# Antibody substitutions against a Trametes EF-hand domain-containing protein

An arginine in a target loop, contacted by both antibody chains, distinguished the largely basic site on this EF-hand domain-containing protein from Trametes.

Target sequence: MSFYLKHRNFKVMASIFKISTGDRHSIRWEDFVHTMSALGFRYSTNKGSQRTFKPRRSELKPNFRCHEERQLDAYRQDVIAPKLTAHFGWTASSFKLKQ

Starting antibody Fv: VH: QVQLPESGPRLVKPSETLSLTCSVSGESITNIHAIWTWIRQHPGKGLEWIGNIYFGGDADYSPSLKTRLTISIDTSKNQFYLRLNSATAADTAVYYCARTGNGYNKDTGTYEKNVVWGQGTTVTVSS VL: DIVMTQSPLSLPVTPGEPASISCRSSQSLVDSDGDIELDWYLQKPGQSPQLLIYLASNRYSGVPDRFSGSGSGTYFTLKISRVEAEDVGVYYCMQSLIDPYTFGQGTKVEIK

In silico complex, binder last:
């Protein structure tokens, strides 16, 4: 299934998954949370720096947990991308710019 | 202390739009840990969830109201809004806004559950 | 939609006595991390609802320890160990596992 994202959210996923623009940039945590919200997840705290993204609808995948980072630099994006792929099946082709 | 007064017209004519404002004080509406919520309570009945809006402007709507319903946010005014088109007598209720989600507790340095309801405003849909 | 069913709908009580309210859901409220997305609210006469219990068993800040919640899966209980006059009102269970959030019908607790 493809997600159609507004430009702000698309740039986040385009950076994480290295979509055709080649535009890799550091991502503020707030922008990652905003993008996950647009994809249908509630944001919740857990212990320490651990955070949980909970699906709002039953057709979405199980809860995704990761550690909060003030910014996701290129290294941290390279760590989270395969986790998102393993957990959700997401790839670069999963995301498209909403017109 | 977070406070959430609801405001708007108390009498709405059938077929008109029911519009309410929730004014948030004591917290920025852009807090990523907060979920901004509308709930209503029909006369003599229980509670009904209307919808949520998140800090980035995404909204979720009750399926029973979705075709008539818009929830929006204005970060510059620290307010969020309910608009329900084509009002009928069945929309007569007390309307509450609420903050749900987590909040930072300065004393403990941790995030914990933080739920605050407005005082509610009665809206009557009648000729 | 997840249907929430409360029992009883009316509960006359004598102060100092225990009280128990049950709530059933049409499907499990346990999420993939084992969290139970079930809350209990009290609406005192003339007031807005206030949170008592979240995640089935956690007391919200400022809630007296005479209130306790238990249950998992599809069956949940709120207990008041010794009812006080200030505990009168309508109690609601609510699920927040999936949209739309849904409430039970309410249980009116009143003094005999």

Antibody residues are labelled heavy or light, and numbering runs sequentially along each chain. Each round modified the best design so far, called the reference, and was compared with it. However credible they appear, all structures and binding effects were computed, not measured.

## 1. Light S96D and D99E

Light S96D and D99E together raised predicted affinity and were carried forward. Both positions kept their backbone hydrogen bonds while adding salt bridges, light D96 to target R42 and light E99 to target R56. Heavy D58 also traded target A38 for a salt bridge with target R56. Better charge pairing probably helped, although neither substitution was tested alone.

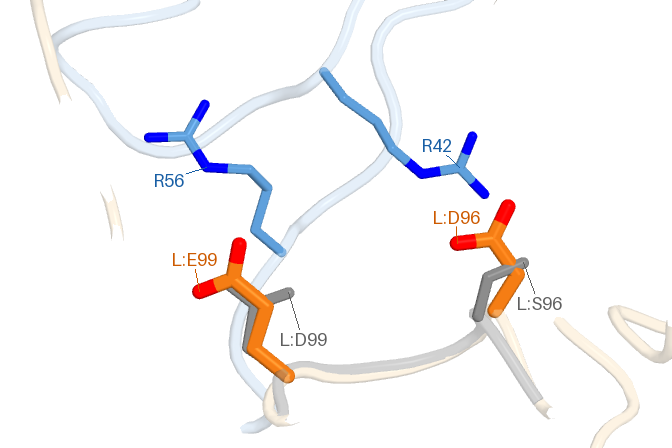
Light S96D and D99E, with old side chains in gray, new ones in orange, and target R42 and R56 in blue. Dashes in these pictures mark polar contacts in a single prediction; the text goes by what most predictions agree on, which may be fewer bonds.

## 2. Heavy I32L and K106E

Heavy I32L and K106E left predicted affinity about the same, and the reference stood. Leucine retained the isoleucine's packing against target E30 and Y43 but lost target V33. Heavy position 106 made no lasting contact with either charge.

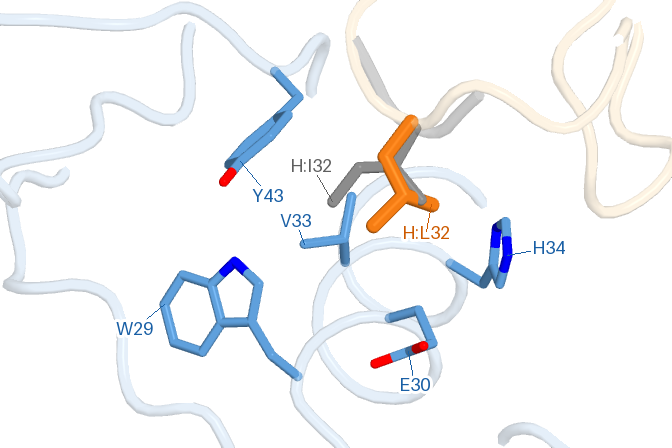
Heavy I32L beside target E30, V33, H34 and Y43.

## 3. Heavy I32L and H33Q, light I98L

Combining heavy I32L and H33Q with light I98L was predicted to weaken binding. Heavy L32 preserved its contacts, and light L98 added target R57. Heavy Q33, however, lay against target T45 where histidine had met target Y43, and heavy N102 lost its hydrogen bond to that threonine. This rearrangement may have caused the loss.

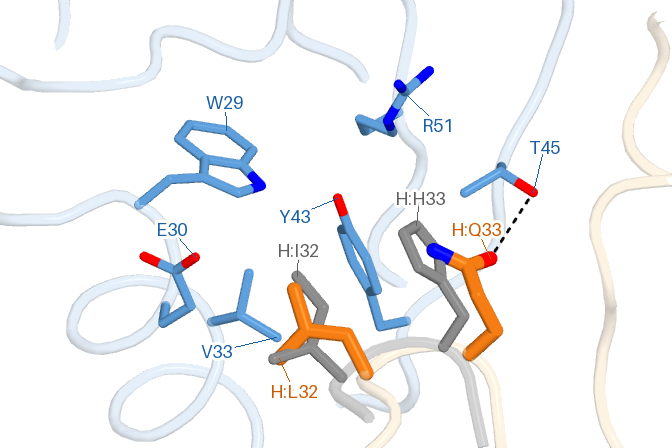
Heavy I32L and H33Q near target E30, V33, Y43 and T45.

## 4. Heavy G56N, light S32E and D35E

Heavy G56N with light S32E and D35E produced a large predicted loss. In the reference, heavy G56 and light S32 had hydrogen-bonded to target H34 and N63, respectively, and light D35 had paired with target K54. The variant could not be placed reliably, so its contacts offered no explanation.

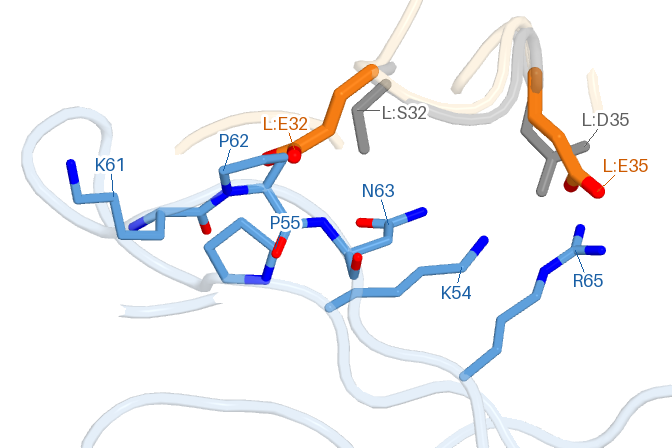
Light S32E and D35E, laid onto the reference pose, near target K54, P62 and N63.

## 5. Heavy G56S, light D33G and I98E

Heavy G56S with light D33G and I98E was expected neither to help nor to hurt, and was not retained. Heavy S56 added a hydrogen bond to target S37. Light G33 gave up the aspartate's bonds to target N63 and R65, and light E98 only grazed target S58, where isoleucine had packed. These changes may have offset one another.

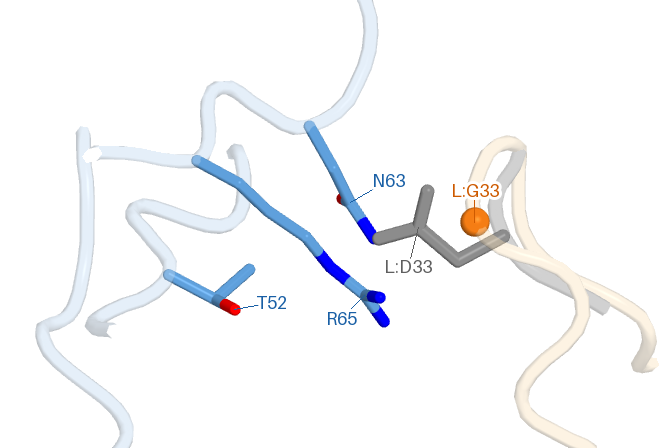
Light D33G beside target T52, N63 and R65.

## 6. Heavy K106E

On its own, heavy K106E made no appreciable difference to predicted binding and was set aside. Neither lysine nor glutamate engaged the target consistently, suggesting that negative charge away from the contacts offered little, even against a basic site.

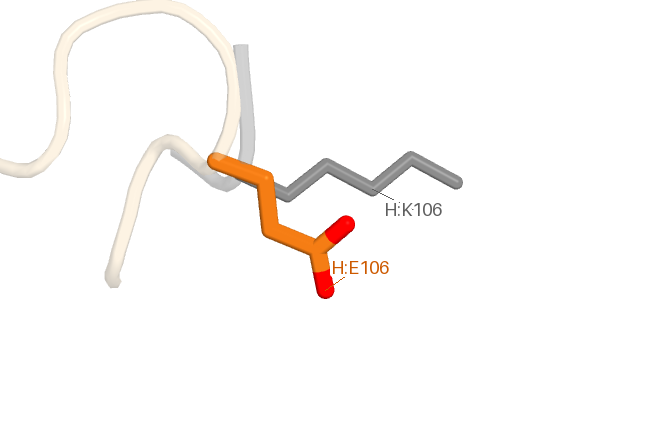
Heavy K106E, with no target residue close enough to be drawn.

## 7. Heavy Y54F, light E37F and I98M

With heavy Y54F and light E37F and I98M, predicted affinity fell sharply. Heavy F54 and light M98 kept their predecessors' packing. Light F37 rested against target R42 and K54 but could not reproduce the glutamate's salt bridges to them, a likely source of the loss. Heavy D58 also disengaged from target S37 and R56.

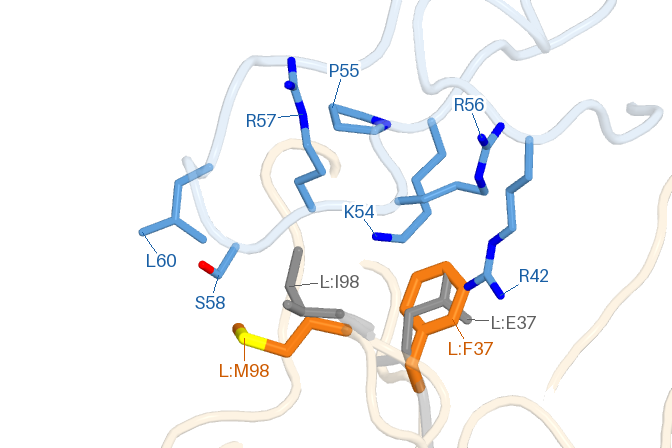
Light E37F and I98M near target R42, K54 and S58.

## 8. Heavy G101R and N102P

Heavy G101R and N102P were predicted to destabilize the complex severely. Heavy G101 had made no persistent contact, whereas heavy N102 had hydrogen-bonded to target T45. No trustworthy pose emerged, leaving the cause uncertain. A bulky arginine next to a rigid proline could have distorted the CDR-H3 loop.

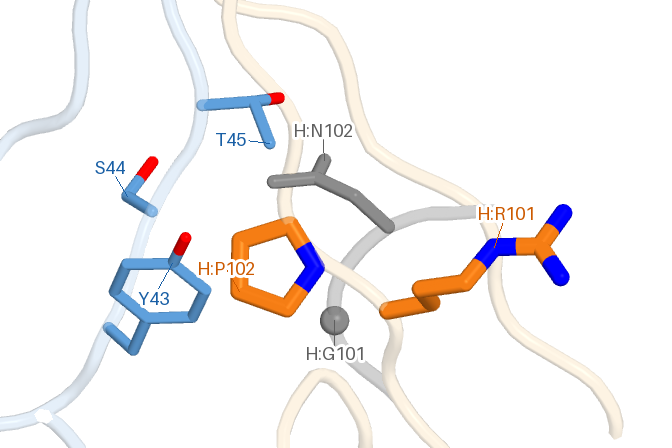
Heavy G101R and N102P, laid onto the reference pose, beside target Y43, S44 and T45.

## 9. Heavy N102M, light E99D

Heavy N102M with the reversion light E99D was expected to hurt binding greatly. Methionine lost the asparagine's hydrogen bond and only brushed target S44 and T45. The shorter light D99 kept its backbone bond to target R56, but its salt bridge moved to target R57. Either change could have contributed.

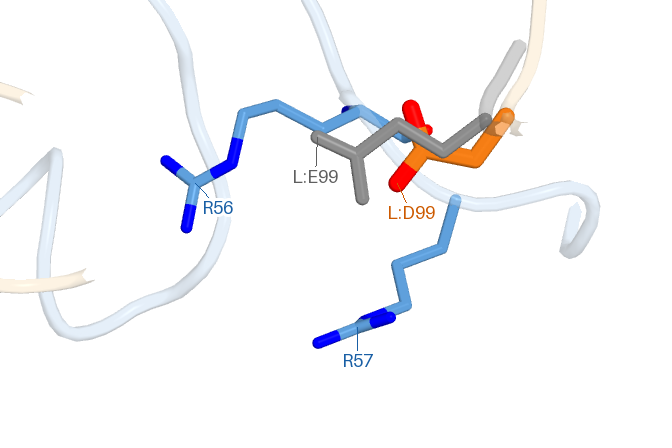
Light E99D beside target R56 and R57.

## 10. Heavy I35L and N102H

Heavy I35L and N102H lowered predicted affinity. Leucine lost the isoleucine's marginal contact with target R42, while histidine stayed against target T45 without the asparagine's hydrogen bond. That missing bond was again a plausible cause, though heavy D58 also let go of target S37.

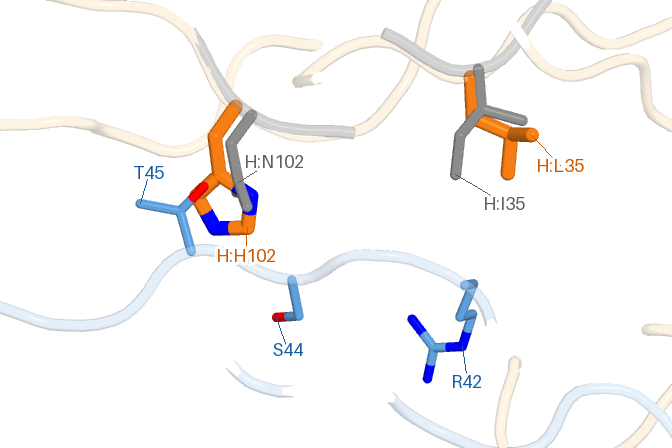
Heavy I35L and N102H near target R42, S44 and T45.

## 11. Heavy N102D

Heavy N102D was predicted to strengthen binding and entered the reference. Aspartate preserved the asparagine's packing and hydrogen bonding with target T45 and added a bond to its backbone. Similar in size to an amide but a stronger acceptor, the carboxylate appeared well suited to the threonine's hydroxyl and backbone NH.

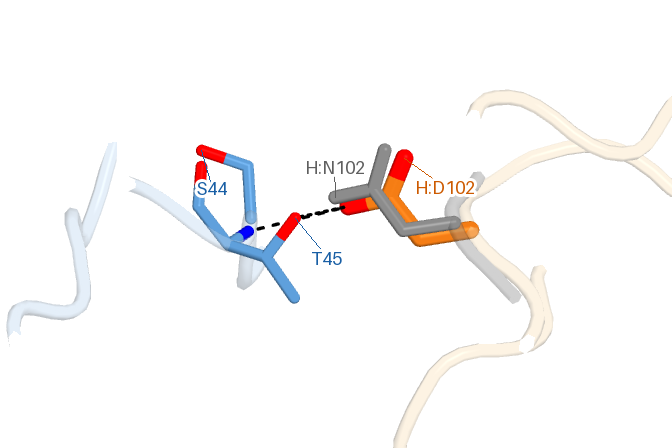
Heavy N102D beside target S44 and T45.

## 12. Heavy D102P and K106E, light I98L

Heavy D102P and K106E with light I98L brought a steep predicted loss. Proline touched target S44 and T45 but forfeited the aspartate's hydrogen bonds. Heavy E106 stayed out of contact, and light L98 extended its packing from target S58 to R57 and E59. Proline was thus the likeliest cause.

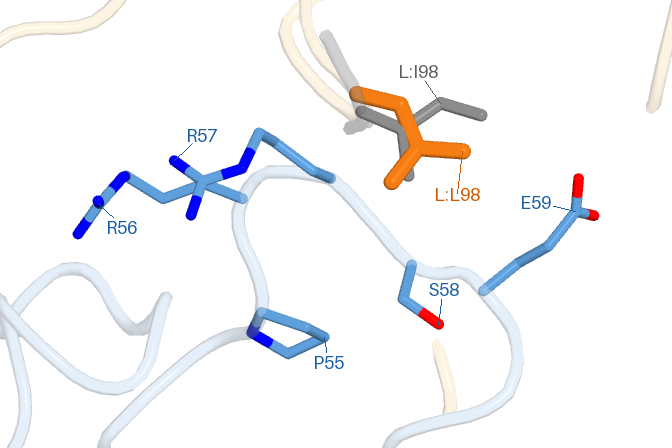
Light I98L near target R57, S58 and E59.

## 13. Heavy G57S, light D96M and Y101W

Heavy G57S with light D96M and Y101W gave a predicted gain, and all were carried forward. Where glycine had only skimmed target H34, heavy S57 hydrogen-bonded to target R56 and the backbone of target S37. Light M96 kept the backbone bond to target R42, with which the aspartate no longer formed a salt bridge in the reference. Light W101 lost the tyrosine's faint contacts.

Nearby, heavy T30 and I32 engaged target H34, while heavy Y54 and G56 lost their hydrogen bonds to target R56 and H34, respectively. The serine offered an attractive explanation, but its effect was not isolated.

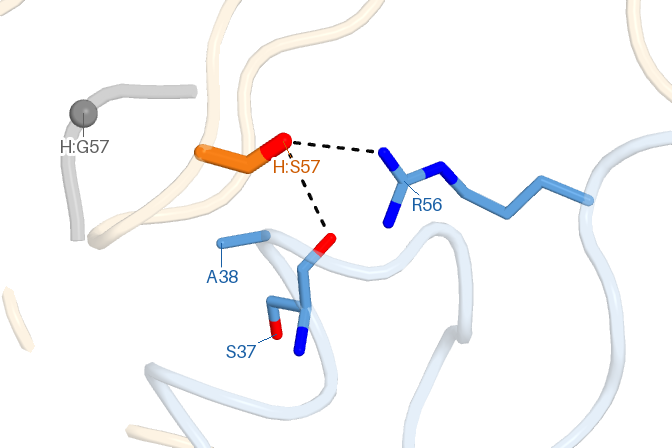
Heavy G57S near target S37, A38 and R56, with the previous binder laid onto the new pose.

## 14. Light S32N

After light S32N, predicted affinity held steady and the reference was kept. Asparagine preserved the serine's contacts with target P62 and N63, adding packing and a hydrogen bond to the latter. Such polar bonds may do little more than replace those made with water.

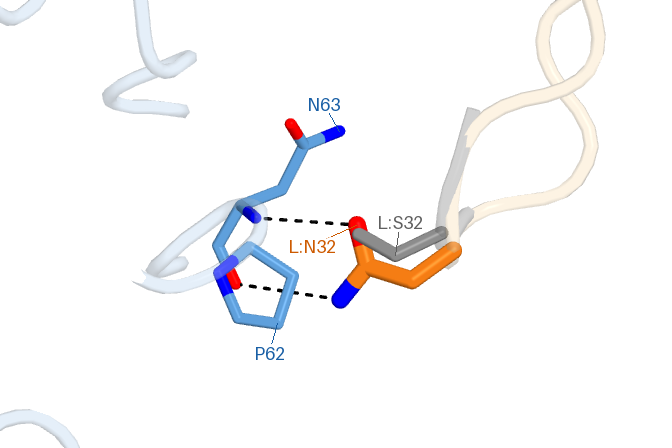
Light S32N beside target P62 and N63.

## 15. Heavy I32K, D102N and Y111S

Heavy I32K, D102N and Y111S were predicted to destabilize the complex. Lysine gained a salt bridge to target E30, and serine a hydrogen bond to target T45. However, heavy N102 lost the aspartate's packing and its bond to that threonine's backbone, and heavy T30, G56 and S57 also lost hydrogen bonds. Reversing round 11 probably contributed.

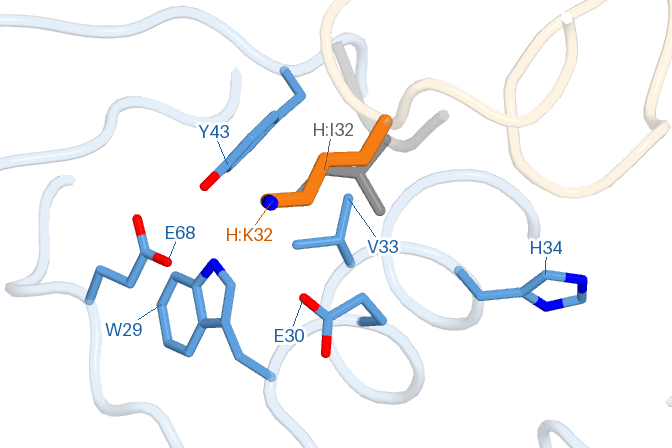
Heavy I32K among target W29, E30, V33 and Y43.

## 16. Heavy D102E and Y111Q, light I98L

Heavy D102E and Y111Q with light I98L had essentially no effect on predicted binding and were not adopted. Glutamate reproduced the aspartate's hydrogen bonds to target T45, and glutamine packed there as tyrosine had. Light L98 kept target R57 and S58 but lost R56. Retaining the carboxylate may explain this tolerance.

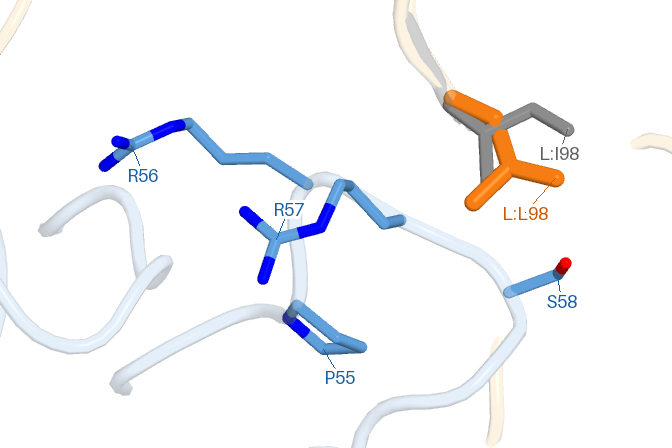
Light I98L beside target R56, R57 and S58.

## Final design and preferences of the site

The best design came from round 13, with predicted binding far stronger than at the start. It carried heavy G57S and N102D with light S96M, D99E and Y101W.

Final antibody Fv: VH: QVQLPESGPRLVKPSETLSLTCSVSGESITNIHAIWTWIRQHPGKGLEWIGNIYFGSDADYSPSLKTRLTISIDTSKNQFYLRLNSATAADTAVYYCARTGDGYNKDTGTYEKNVVWGQGTTVTVSS VL: DIVMTQSPLSLPVTPGEPASISCRSSQSLVDSDGDIELDWYLQKPGQSPQLLIYLASNRYSGVPDRFSGSGSGTYFTLKISRVEAEDVGVYYCMQMLIEPWTFGQGTKVEIK

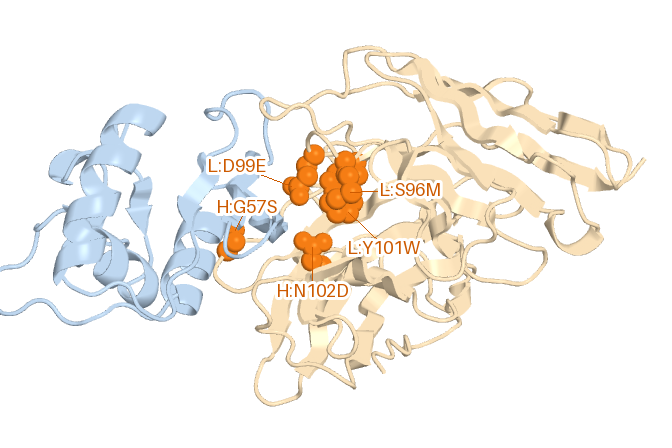
The final complex, with the target in pale blue, the binder in pale orange and side chains that differ from the start as orange spheres.

The predictions most clearly favored a carboxylate at heavy 102, bonded to the side chain and backbone of target T45. Evidence from combined substitutions also favored glutamate at light 37, facing target R42 and K54, and glutamate at light 99 and a small hydroxyl side chain at heavy 57, both meeting target R56. Light D31, D33 and D35 and heavy D60 supplied further salt bridges, while hydrophobic heavy I32 and F55 covered the target helix around H34.

Heavy 106 tolerated charge reversal, and light 32, light 98 and heavy 111 accepted some alternatives without predicted benefit. Overall, the predictions favored placing acids directly against basic groups or hydrogen-bond donors. They argued against proline, methionine or histidine at heavy 102 and phenylalanine at light 37, although each was tried only alongside other substitutions.